Researcher: The target is a bacterial DUF4143 domain-containing protein, possibly just one domain of it: MFAALQQRNVQYWRDKSGHEVDFIIKPRGGNPVAIECKWSSQAFEPAGIQAFRRRYPEGKNYVVCSDVERKYEKAYGVLQVDFTGLRELIRELLPKQH

The starting design is a 78-residue minibinder: SEAERREARRLLRVVFRLKREVRRAAKAAERAEGSEDSDEEFFDAREVLRDFYRDFLRSDGPRNSLDAAFMRILLGLQ

Where does it sit?

Modeller: Its first helix crosses target Phe23, Cys37 and Trp39, its short strand pairs with target Tyr12 and Arg14, and its third helix rests against target Ile90 and Leu93. All structures and outcomes here come from comparing computed models of the interface, not from measurement.

Researcher: Is L12M/F16L tolerated without loss of affinity?

Modeller: Yes, predicted affinity is about unchanged. Binder Met12 keeps leucine's neighbours and adds target Cys37, while binder Leu16 covers target Cys37, Lys38 and Trp39 as phenylalanine does. The start remains the template, the design on which the next mutant is built.

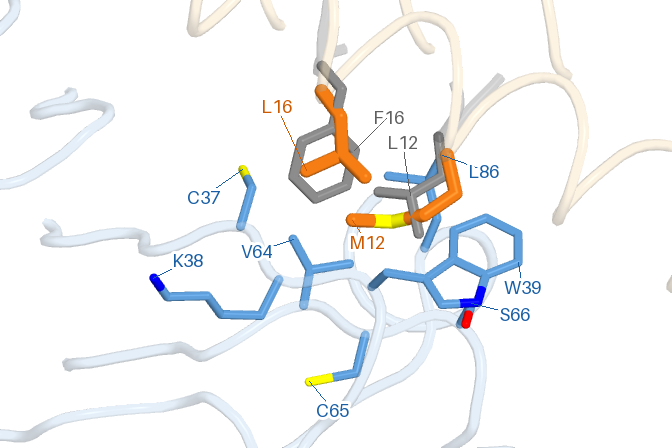
L12M/F16L near target Cys37, Trp39 and Val64, with old side chains gray, new ones orange and target residues blue. Dashes in these pictures mark polar contacts in a single prediction; a bond that most other predictions lack is treated as absent in the text.

Researcher: Good or bad for binding: F42Y/L77Y?

Modeller: Bad, by prediction. Binder Tyr42 keeps phenylalanine's contacts, including target Trp13, Phe52 and Tyr56, and binder Tyr77, in a loop, now grazes target Gln7. A hydroxyl may suit that aromatic pocket poorly, though either substitution could be responsible.

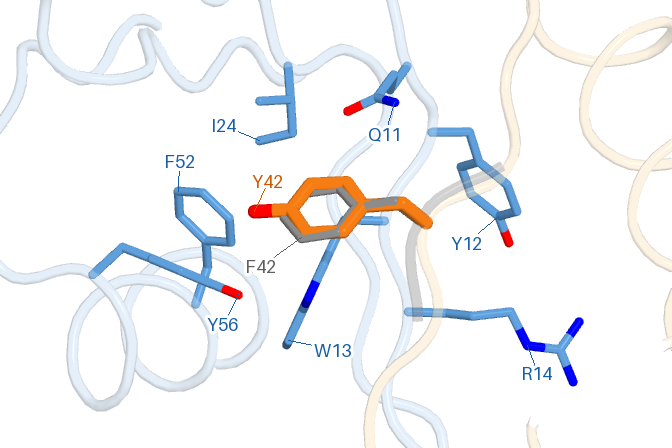
F42Y among target Trp13, Phe52 and Tyr56.

Researcher: Is F43I/L77M likely to hurt the interaction?

Modeller: Yes, it is predicted to. Binder Ile43 keeps the backbone pairing and side-chain contact with target Tyr12 and adds target Arg14, while binder position 77 has no steady partner. Losing a ring against that tyrosine may be the cost.

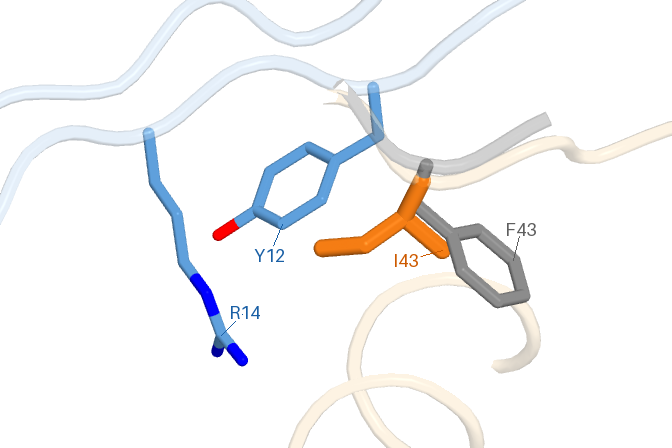
F43I beside target Tyr12 and Arg14.

Researcher: Is K19E/G76F tolerated?

Modeller: No, predicted affinity falls sharply, and the binder cannot be placed reliably. In the template, binder Lys19 forms a salt bridge with target Asp22 and hydrogen-bonds to the backbone of target Cys37. Glutamate would plausibly repel that aspartate, though bulk at binder Gly76, which skims target Arg8, may contribute.

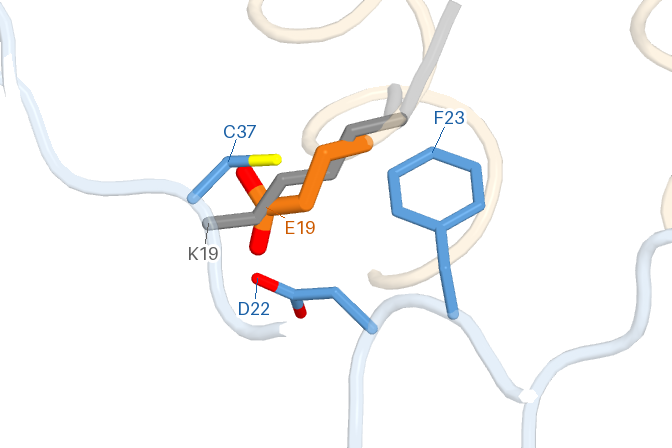
K19E with target Asp22, Phe23 and Cys37.

Researcher: Is F16L/S35L good or bad for binding?

Modeller: Good, in the prediction, and it becomes the template. Binder Leu16 retains target Cys37, Lys38 and Trp39, while binder Leu35 and Ser38 gain backbone hydrogen bonds to target Arg14. Since F16L brings no gain alongside L12M, a better-seated loop is a plausible explanation.

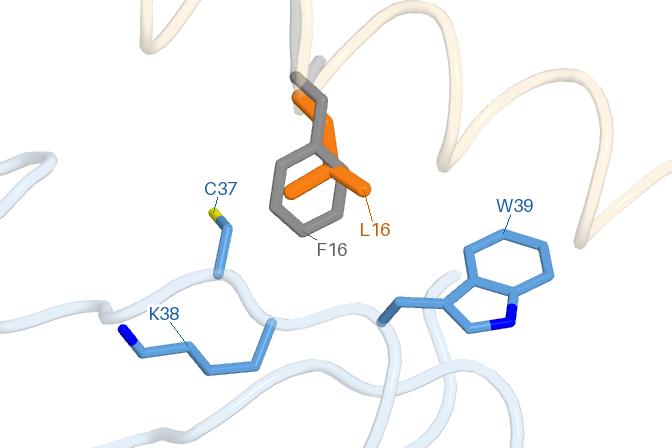
F16L against target Cys37, Lys38 and Trp39.

Researcher: Would L11G/D44N hurt the interaction?

Modeller: No, it is expected to help, and both substitutions carry forward. Binder position 11 only brushes target Leu86 either way. On the binder's strand, the loosely engaged Asp44 becomes an asparagine that meets target Asn9 and makes a backbone hydrogen bond to target Gln11. Neither substitution can take the credit alone.

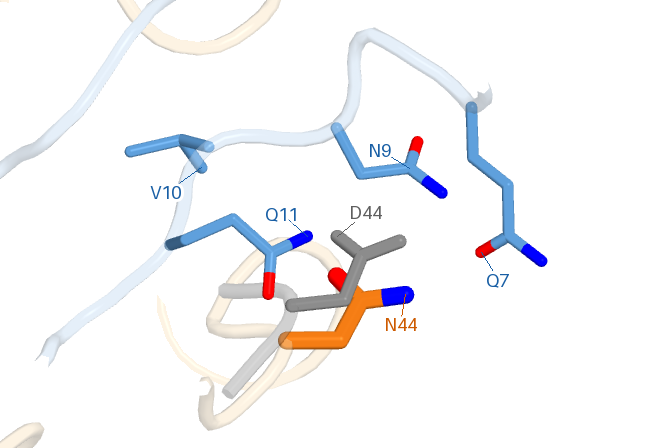
D44N near target Asn9, Val10 and Gln11.

Researcher: Does affinity survive V15I/E40Y?

Modeller: Yes, it is computed to stay about level, so the template stands. Binder Ile15 sits more loosely against target Cys37 than valine does. Binder Tyr40 trades glutamate's hydrogen bonds to target Trp13 and Tyr56 for contacts with target Arg14 and Lys16, perhaps an even exchange.

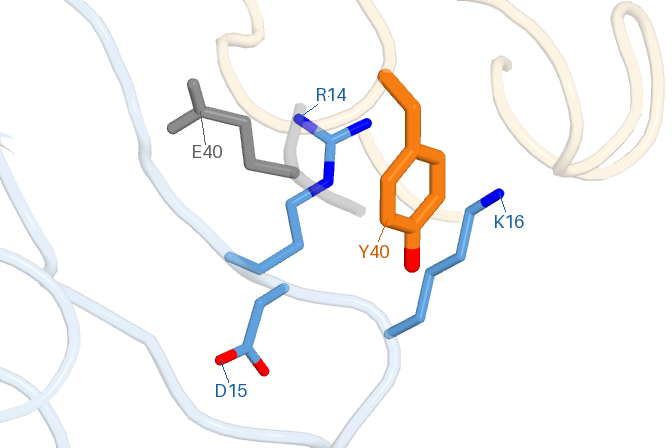
E40Y near target Arg14, Asp15 and Lys16, with the old binder laid onto the new pose.

Researcher: Good or bad: L49K/L66K?

Modeller: Very bad for predicted binding, and the pose shifts. Binder Leu66 nestles against target Leu86, Arg87 and Ile90, whereas lysine hardly reaches the arginine. Positive charge probably suits that greasy, arginine-flanked patch poorly. Binder Lys49, in the second helix, gains a hydrogen bond to the backbone of target Val10, but may share the blame.

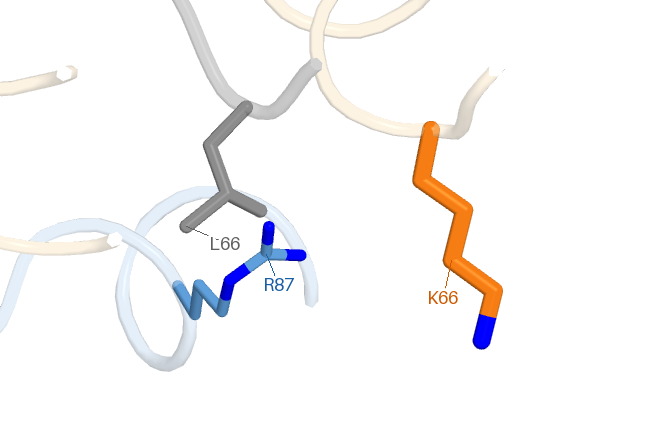
L66K beside target Arg87, with the old binder laid onto the new pose.

Researcher: Is E30D/L74R likely to weaken the interaction?

Modeller: Yes, the predicted loss is large. Binder Asp30 preserves the salt bridge to target Arg14. In the binder's third helix, Leu74 lies against target Val10 and Phe23, while arginine merely grazes the valine, which suggests lost hydrophobic packing is the problem.

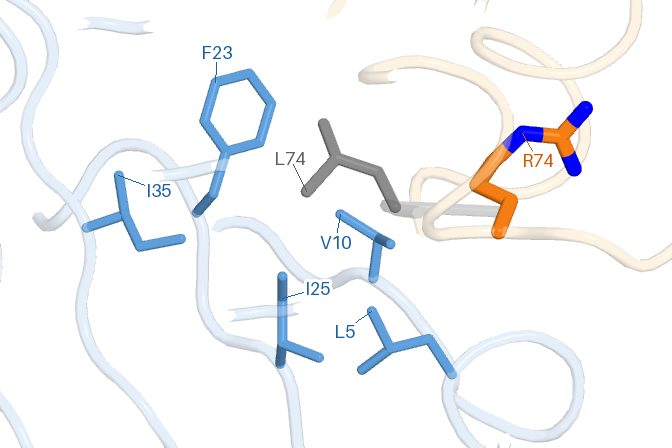
L74R near target Val10, Phe23 and Ile25.

Researcher: Is R13P/E41Q/F43H tolerated?

Modeller: Yes, modelled affinity is much the same, and the template stays. Binder Pro13 still touches target Trp39, although proline usually strains a helix. Binder Gln41 and His43 keep their backbone pairing with target Arg14 and Tyr12, and histidine's flat ring may stand in for phenylalanine's.

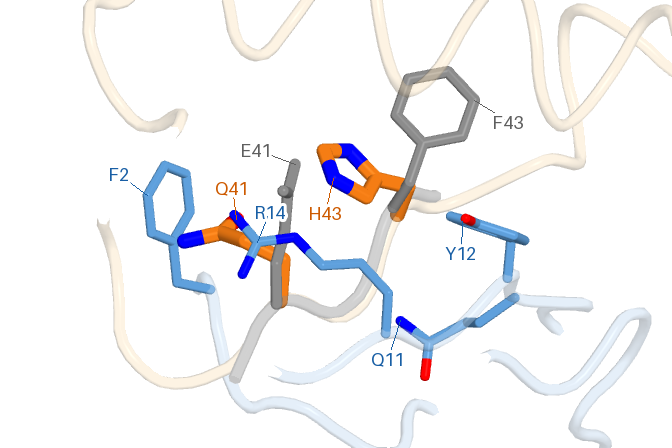
E41Q/F43H beside target Tyr12 and Arg14.

Researcher: Good or bad for binding: N44D/V48T?

Modeller: Neither, by prediction, so it is not kept. Binder Asp44 gives up asparagine's contact with target Asn9 and its bond to target Gln11, while binder position 48 stays off the interface. Those asparagine contacts therefore look dispensable.

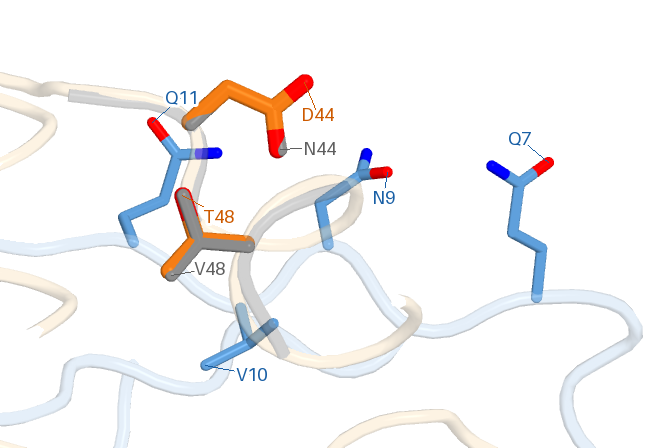
N44D/V48T with target Asn9, Val10 and Gln11.

Researcher: Would E41V/N44D/L49V hurt?

Modeller: No, predicted binding improves, making this the template. Binder Val41 keeps the backbone pairing with target Arg14 and now also leans on it. Binder Asp44 loosens as before, and binder position 49 still skims target Val10. Elsewhere, binder Lys27 gains bonds to target Tyr12 and Glu20. Valine's preference for strands may help, but its effect is not isolated.

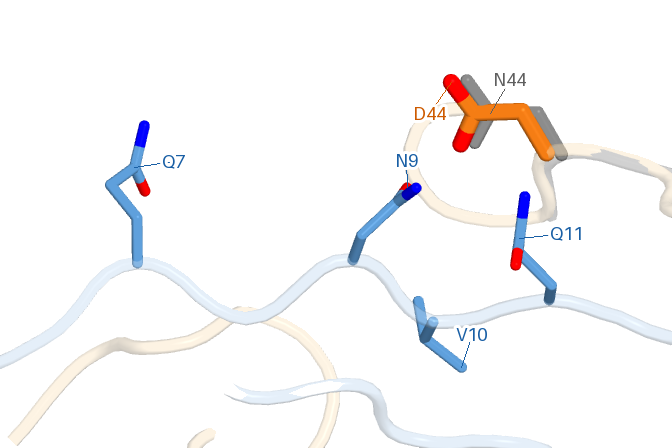
N44D near target Asn9, Val10 and Gln11.

Researcher: Is E30A/F42I tolerated without loss of affinity?

Modeller: Yes, predicted affinity holds, as does the template. Binder Ala30 loses the salt bridge to target Arg14. Binder Ile42 keeps target Gln11 and Trp13 but swaps target Phe52 and Tyr56 for Ala4 and Leu5, so a nonpolar side chain without a ring seems adequate.

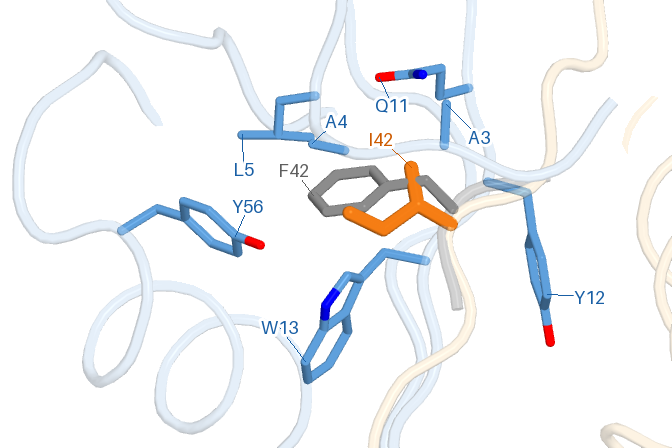
F42I among target Ala4, Leu5, Gln11 and Trp13.

Researcher: Is F42Y/L74Y good or bad?

Modeller: Bad for modelled binding. Binder Tyr42 hydrogen-bonds to target Tyr56 but loses target Phe52. Binder Tyr74 keeps target Val10, Phe23 and Ile25 and bonds to the backbone of target Gln11. These bonds may not repay the cost of putting hydroxyls in nonpolar surroundings.

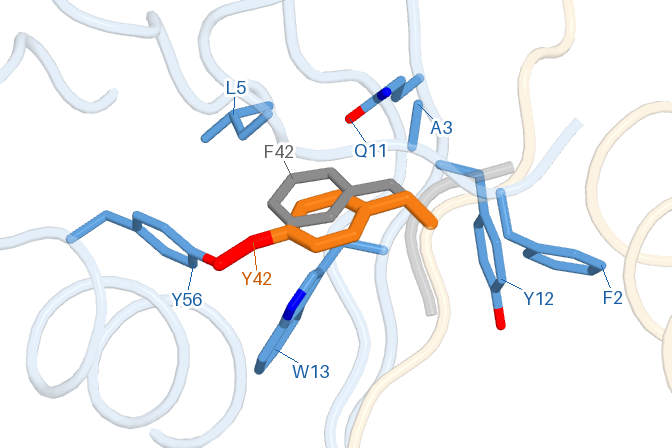
F42Y beside target Gln11, Trp13 and Tyr56.

Researcher: Is K19V/V22F/F43G likely to hurt the interaction?

Modeller: Yes, weaker binding is predicted. Binder Val19 loses lysine's bonds to target Asp22 and Cys37, and binder Gly43 retains only backbone pairing with target Tyr12. Binder Phe22 makes fuller contact with target Tyr12 and Phe23 than valine does, apparently without making up the difference.

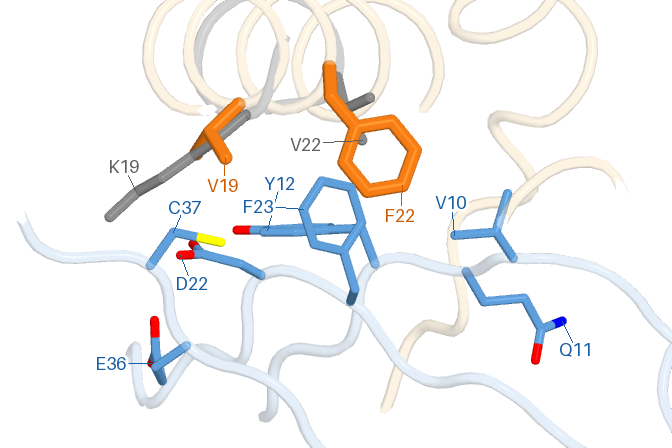
K19V/V22F near target Tyr12, Asp22, Phe23 and Cys37.

Researcher: Is E7L/F43Y tolerated?

Modeller: Yes, with computed affinity about unchanged and no new template. Binder Leu7 drops a salt bridge to target Arg87. Binder Tyr43 keeps target Tyr12 and adds target Phe2, consistent with a preference for rings here.

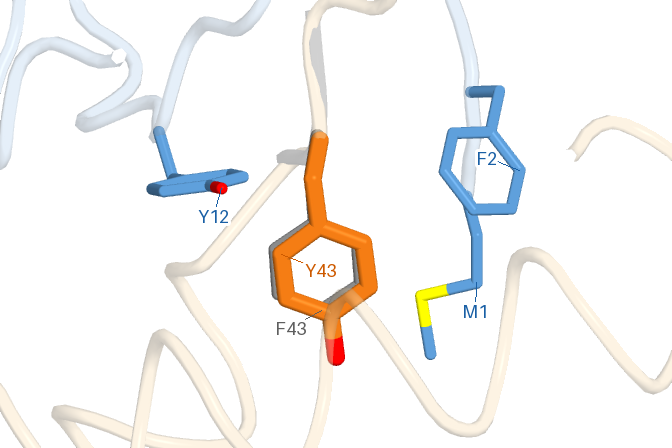
F43Y beside target Phe2 and Tyr12.

Researcher: Good or bad for binding: R5H/R72L?

Modeller: Neither, as modelled, so the template stays. Binder His5 replaces the salt bridge to target Glu69 with a hydrogen bond, which may suffice. Binder position 72 has no lasting target contact either way.

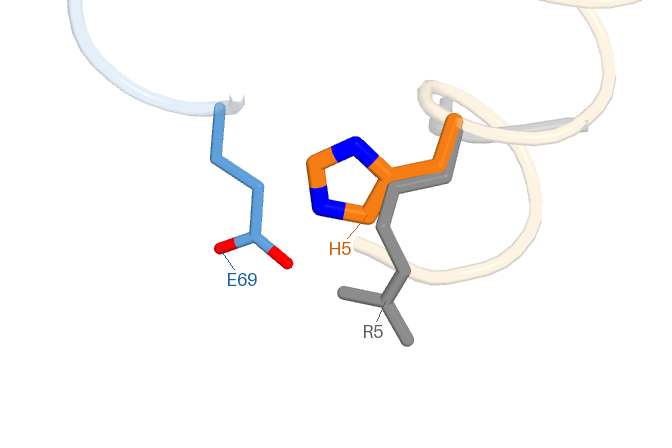
R5H next to target Glu69.

Researcher: Would Y53F/R63N/D67A harm the interaction?

Modeller: No, it is expected to stay about the same, and the template is retained. Binder positions 53 and 63 have no steady target partners, and binder position 67 only brushes target Leu86 before and after, so probably little is at stake.

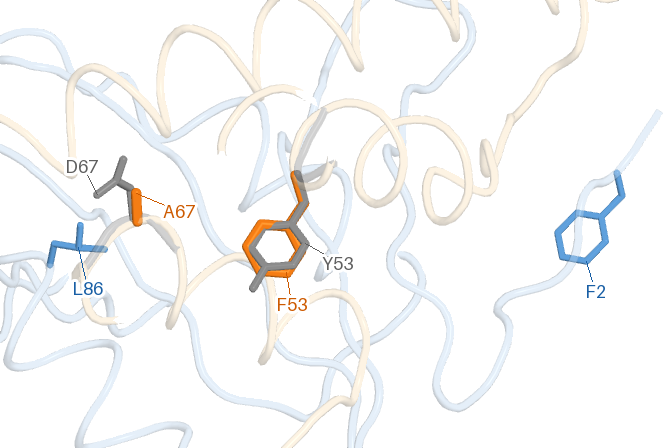
Y53F/D67A with target Phe2 and Leu86.

Researcher: Does affinity survive F43Y/V49T?

Modeller: Yes, with no clear predicted gain or loss. Binder Tyr43 holds target Tyr12 as phenylalanine does, and binder Thr49, similar to valine in shape, still just reaches target Val10. The template is unchanged.

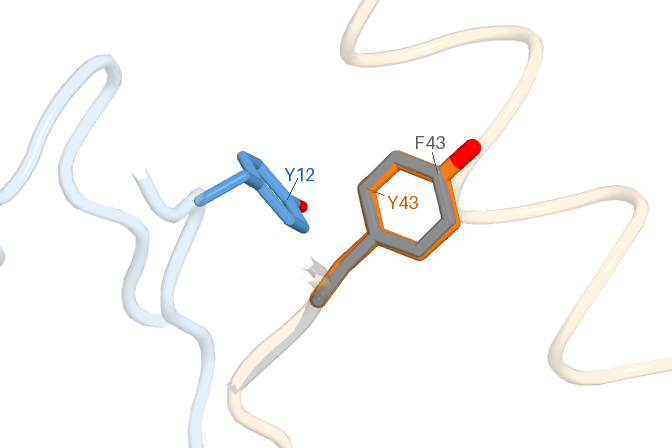
F43Y against target Tyr12.

Researcher: Which design ranks highest overall?

Modeller: The one carrying L11G/F16L/S35L/E41V/L49V, with binder position 44 back to aspartate. Its predicted binding is far better than the start's, and its interface is confidently modelled: SEAERREARRGLRVVLRLKREVRRAAKAAERAEGLEDSDEVFFDAREVVRDFYRDFLRSDGPRNSLDAAFMRILLGLQ

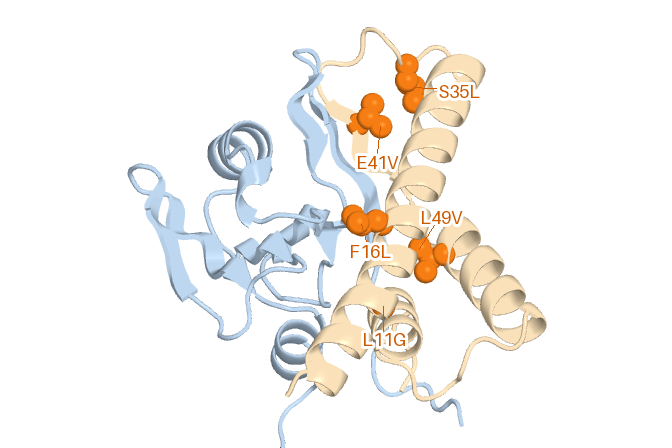
The whole final complex, with the target pale blue, the binder pale orange and side chains that differ from the start as orange spheres.

Researcher: What does this target want from a binder?

Modeller: The predictions favor a strand paired with target Tyr12 and Arg14. On that binder strand, valine suits position 41, phenylalanine or isoleucine suits 42, and a ring such as phenylalanine, tyrosine or histidine suits 43. The best design also has a loop whose backbone bonds to target Arg14.

In the binder's first helix, they favor Lys19 facing target Asp22, and hydrophobic side chains at 12 and 16 against target Trp39. In its third helix, they favor leucine at 66 and 74, which, with binder Phe70 and Ile73, cover the nonpolar surface around target Phe23, Leu86 and Ile90. The salt bridges from binder positions 5, 7 and 30 appear replaceable.

They disfavor positive charge at binder 66 or 74, tyrosine at 42 or 74, glutamate or valine at 19, and loss of the ring at 43. Each of these preferences is inferred from mutants carrying several substitutions at once.